The target is a DUF3135 domain-containing protein from Marinobacter sp., possibly represented here by a single domain. Its site is largely helical and mixes charged side chains with hydrophobic ones. The binder is an antibody Fv.

Target sequence: MADEKQEKHNFHAVIPWHKLEKHFRKMEKAVIAKLRRAKDDTDFRFCQGQLDLLDKLMNLPEALTLAEEDDKEKGS

Starting design: VH: QVQLVQSGAEVKKPGASVKVSCKAFGYIFTSYDIHWVRQAPGQGLEWVGWIDPEDGETNYAQKFQGRVTMTRDTSISTAYMELSRLRSDDTAVYYCARDLHPGIGLGIWGQGTMVTVSS VL: DIQMTQSPSSVSASVGDRVTIACRASESKDGLVNWYQQRPGKAPQLLIYANRLLASGVPSRFSGSGSGTDFTLTINSLQPEDFATYYCQQSDEDPFTFGGGTKLEIK

Binder residues carry the prefix VH or VL, and unprefixed residues belong to the target; numbering is sequential along each chain. All structures and changes in binding are computed, and none has been measured in the laboratory. Each variant is built on and compared with the running best, initially the starting design.

The first variant is VH L100N + VH H101Y, in CDR-H3. The leucine only grazes D55, whereas the histidine hydrogen-bonds to E28 and the L51 backbone and rests against L51 and D55. The pair is predicted to be severely damaging. No reliable pose emerges; disruption of the histidine's contacts is a plausible cause, although the edits cannot be separated.

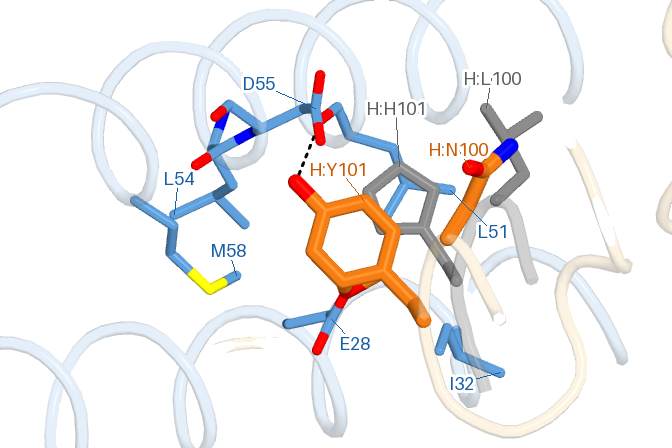
VH L100N + VH H101Y near E28, L51 and D55, with old side chains gray, new ones orange and target residues blue. Only one of the repeated predictions is pictured each time, with dashes for its possible hydrogen bonds; the text counts only contacts that most of the models share.

In CDR-H1, VH I28L + VH Y32Q replaces an isoleucine lying against P61 and a tyrosine hydrogen-bonded to D55. The change is predicted to be tolerated, with no clear gain, and is not kept. The leucine touches W17 and P61 and bonds to N59 through its backbone, while the bond to D55 is lost, as is one from VH S31 to E21. These changes may roughly cancel.

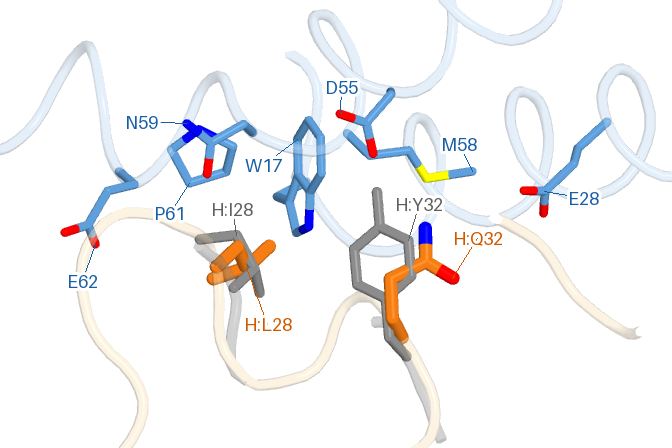
VH I28L + VH Y32Q with W17, D55, N59 and P61.

VH R98Y + VL G31D alters an arginine salt-bridged to D55 and a glycine with no stable target contact. Computed binding goes down sharply, and the complex cannot be modelled with confidence. Removing the charge partner of D55 is a likely reason, though the new aspartate may contribute.

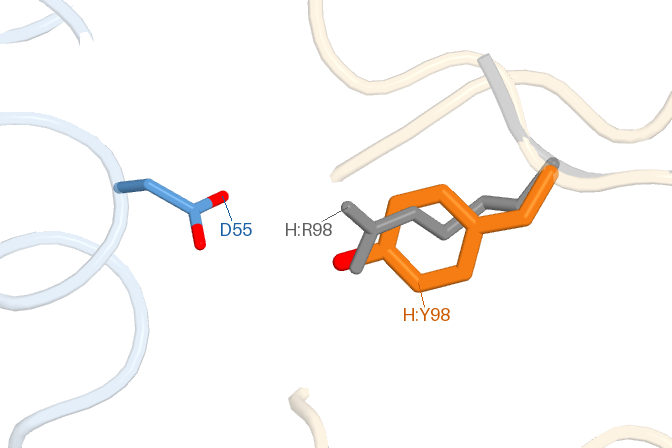
VH R98Y beside D55, with the variant superimposed on the earlier pose.

Neither residue replaced in VH D33Y + VL G31N makes steady contact with the target. This variant is predicted to strengthen binding, and both edits enter the running best. VL N31 hydrogen-bonds to the backbone of L35, R36 and A38 and lies against R36 and F44. Its amide seems suited to the backbone groups left available where a helix gives way to a loop. VH Y33 makes no steady contact, but an indirect contribution remains possible.

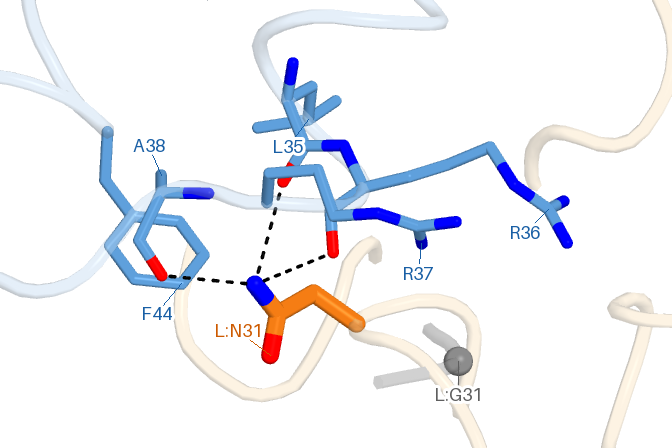
VL G31N among L35, R36, A38 and F44, with the old binder superimposed on the new pose.

Next comes VH P102V + VL Y49T + VL R52Y. The proline sits against E28, the framework tyrosine touches and hydrogen-bonds to Q48, and the arginine leans on F44. The predicted effect is strongly negative. Threonine may be too short to reach Q48, but without a dependable pose the cause stays open.

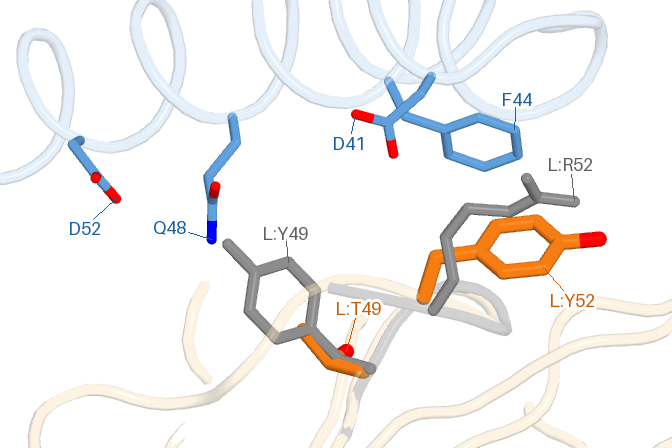
VL Y49T + VL R52Y near D41, F44 and Q48, superimposed on the earlier pose.

VH I28N + VH S31Q + VL L53I changes the isoleucine on P61, a serine bonded to E21 and, through its backbone, to R25, and a leucine lying against F44, R45 and Q48. Together the edits are predicted to weaken binding greatly. The binder's placement becomes uncertain, perhaps because hydrophobic contacts in both chains are disturbed at once.

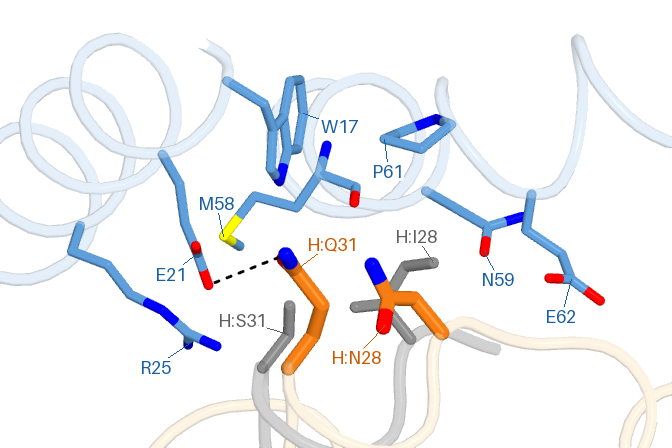
VH I28N + VH S31Q with E21, R25 and P61.

In VH H101F + VH P102H, the outgoing histidine bonds to E28 and the L51 backbone, and the proline touches E28. Computed binding goes down. The phenylalanine keeps contact with E28, L51 and D55 but cannot form those hydrogen bonds, while VH H102 bonds to R25 and E28. The lost bonds, along with a lost salt bridge between VL D30 and R36, may outweigh the new ones.

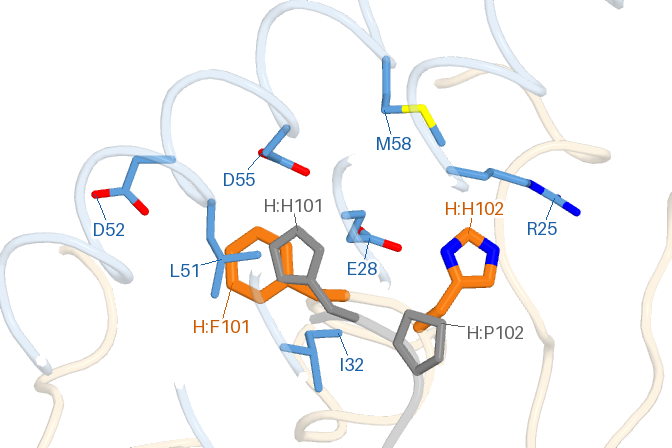
VH H101F + VH P102H with R25, E28, L51 and D55.

The variant VH Y32W + VL R52I + VL L53H exchanges the tyrosine bonded to D55 and two CDR-L2 residues that cover F44. It is predicted to be highly damaging and yields no trustworthy pose. A bulkier ring near D55 or a poorer fit around F44 could each be responsible.

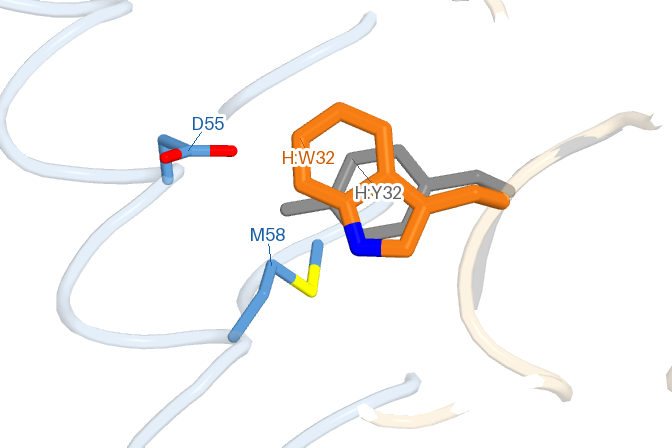
VH Y32W near D55 and M58, superimposed on the earlier pose.

VH T30S + VH Y32F + VL R52Q involves a threonine that brushes E21 and R25, the same tyrosine on D55 and the arginine on F44. The edits are predicted to diminish binding. The glutamine still meets F44, but the serine has no steady contact and the phenylalanine lacks the hydroxyl that bonded to D55. VL N31 also loses its bonds to the L35 and R36 backbone, so the cost may be spread across both chains.

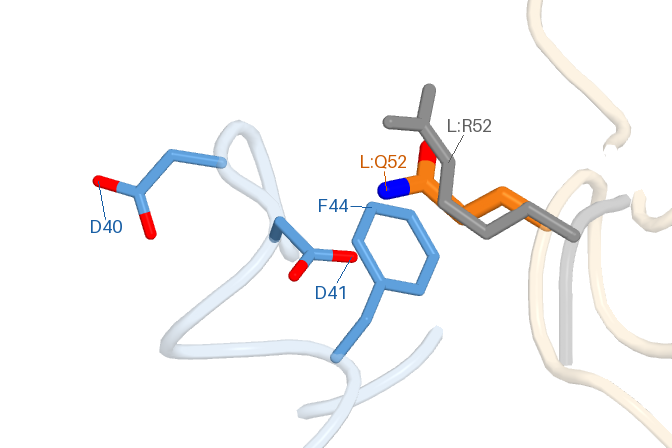
VL R52Q beside D40, D41 and F44.

The single edit VH I104Q replaces a CDR-H3 isoleucine that rests on I32. Computed binding falls steeply, and no convincing pose remains. Here the effect belongs to one position, and it suggests that a polar amide is a poor substitute for a branched hydrocarbon against I32.

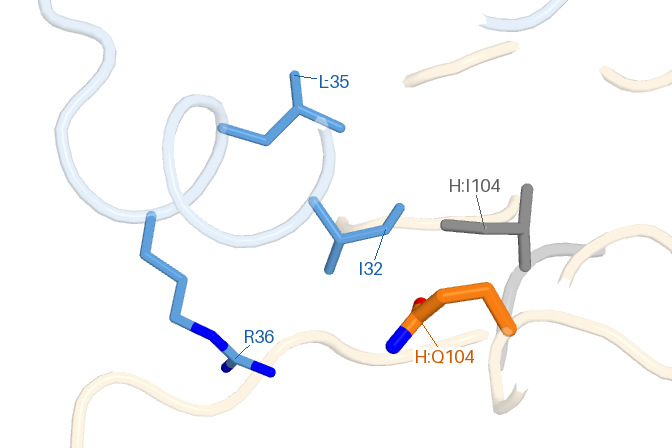
VH I104Q with I32, L35 and R36.

VL L54Y changes a CDR-L2 leucine that engages Q48 only through a backbone hydrogen bond. The edit is predicted to boost binding and is carried forward. The tyrosine retains that bond and adds contact with R45, whose long side chain can lie along an aromatic ring. Elsewhere, the VL R52 backbone bonds to R45, VL L53 reaches L35 and VH I28 reaches W17. These gains apparently outweigh the loss of bonds from VH Y32 to D55 and from VH H101 to the L51 backbone.

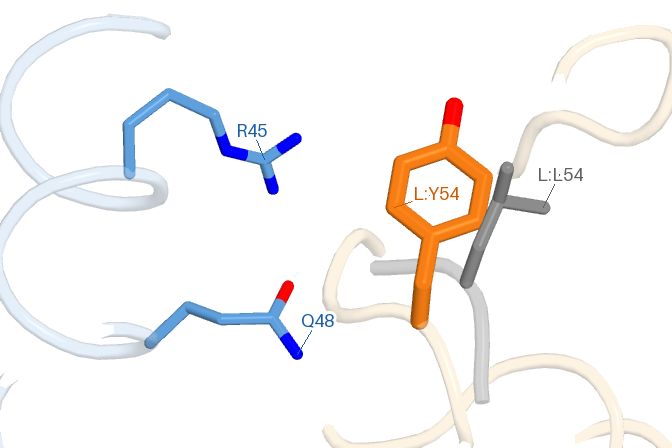
VL L54Y beside R45 and Q48.

VH P102H + VL D30E replaces the proline on E28 and an aspartate salt-bridged to R36. The predicted effect is negative and large. The glutamate preserves the bridge, but the histidine only skims E28 and I32, and the contact of VH I28 with W17 and the VL R52 bond to R45 disappear. These shifts do not readily explain so large a drop.

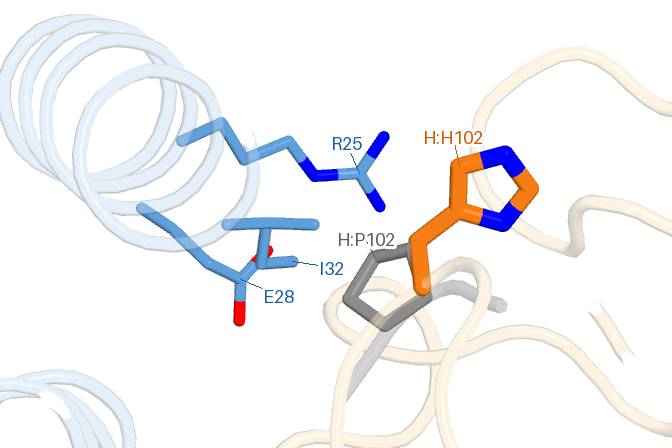
VH P102H with R25, E28 and I32.

With VH P102E + VL Y54L, the proline on E28 becomes acidic and the tyrosine on R45 reverts to leucine. This combination is predicted to weaken binding markedly. VH E102 lies close to the like-charged E28, and the contacts of VL Y54 and VL R52 with R45 are gone. Charge repulsion probably compounds the reversal of an earlier gain.

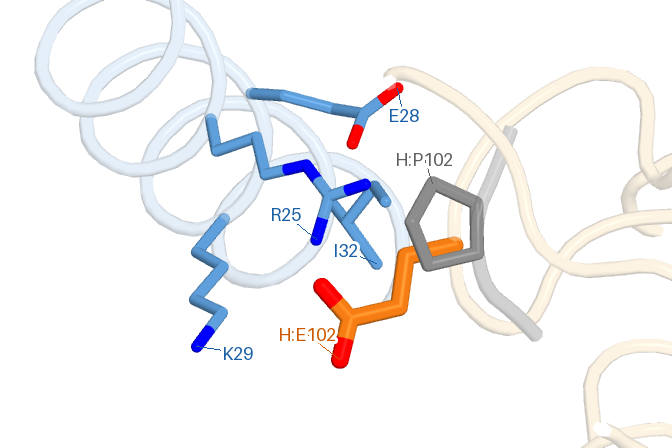
VH P102E with R25, E28, K29 and I32.

VH Y32H + VH P102H + VL D30E alters a tyrosine now only loosely touching R25, D55 and M58, along with the proline on E28 and the aspartate bridged to R36. Computed binding declines. VH H32 bonds to D55 and VH H102 to R25 and E28, but VL E30 touches R36 without a salt bridge, and VH S31 loses its bonds to E21 and R25. Both variants containing VL D30E fare poorly, which casts suspicion on the longer acid without isolating it.

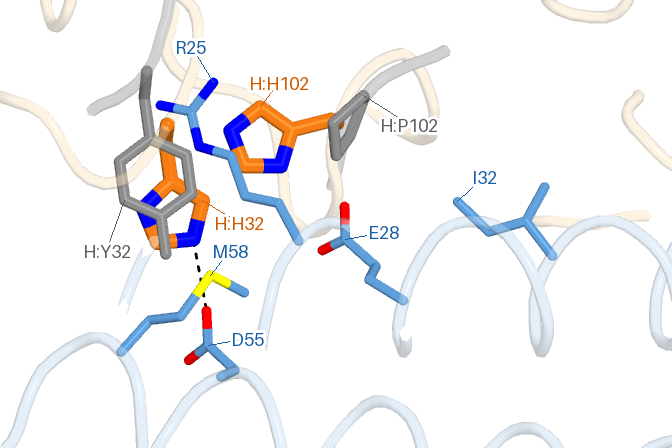
VH Y32H + VH P102H with R25, E28, D55 and M58.

In VH I28T + VH H101F, the original isoleucine contacts W17 and P61, and the histidine bonds to E28 while lying against E28, L51 and D55. The pair is predicted to be very damaging. The threonine keeps P61 and gains a backbone bond to N59, but the phenylalanine loses E28, and VL R52 and VL Y54 let go of R45. Removing the histidine's polar ring is again a plausible cause.

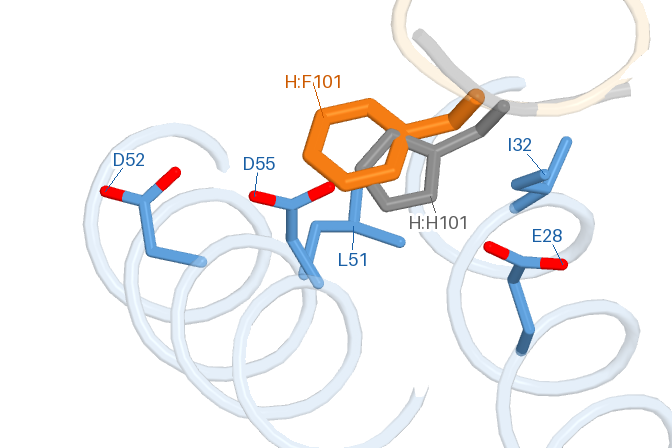
VH H101F with E28, L51 and D55.

VH I28T + VH P102H + VL D94E changes the isoleucine on W17 and P61, the proline on E28 and a CDR-L3 aspartate without steady contact. The variant is predicted to be advantageous and becomes the running best. VH T28 touches P61 and bonds to N59 through its own backbone, as well as to the backbone of E62. VH H102 bonds to R25 and E28, while VH H101 gives up its bond to E28 and VH S31 shifts to M58. VL E94 has no steady contact. The new hydrogen bonds may explain the gain, but both VH edits also occur in poorer variants, so their value appears to depend on the accompanying edits.

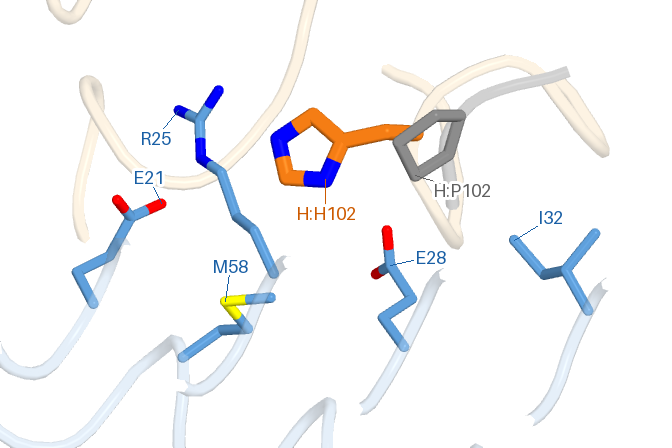
VH P102H with E21, R25, E28 and M58.

This variant is the best overall and is predicted to bind far more strongly than the starting design. It carries VH I28T + VH D33Y + VH P102H + VL G31N + VL L54Y + VL D94E.

Final design: VH: QVQLVQSGAEVKKPGASVKVSCKAFGYTFTSYYIHWVRQAPGQGLEWVGWIDPEDGETNYAQKFQGRVTMTRDTSISTAYMELSRLRSDDTAVYYCARDLHHGIGLGIWGQGTMVTVSS VL: DIQMTQSPSSVSASVGDRVTIACRASESKDNLVNWYQQRPGKAPQLLIYANRLYASGVPSRFSGSGSGTDFTLTINSLQPEDFATYYCQQSDEEPFTFGGGTKLEIK

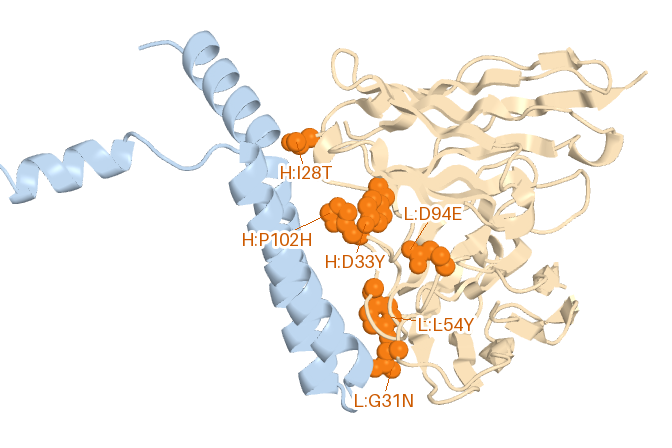
The final complex, with the target pale blue, the binder pale orange and side chains that differ from the start as orange spheres.

The predictions favor a binder that covers the target's hydrophobic residues and pairs with the charges around them. VH I104 on I32 is the clearest case for a nonpolar side chain, and VL A50 and VL L53 extend that surface over L35 and F44. In the final model, VH R98 pairs with D55, VH D52 with R25, VL R52 with D41, and both VL D30 and VL D92 with R36. Tyrosine is favored over leucine at VL 54, the only gain traced to a single edit, although its contact with R45 does not persist in the final model.

Compact polar side chains appear to suit the accessible target backbone, with asparagine at VL 31 near L35, R36 and A38, and threonine at VH 28 near E62. Histidine at VH 102 can link R25 and E28, and is favored in a design that retains VH H101 and VL D30. The predictions argue directly against glutamine at VH 104. Less certainly, because the evidence comes from combined edits, they also disfavor placing an acid beside E28, replacing VH H101 with phenylalanine or tyrosine, removing the charge of VH R98, lengthening VL D30 and remodelling the VL residues that cover F44.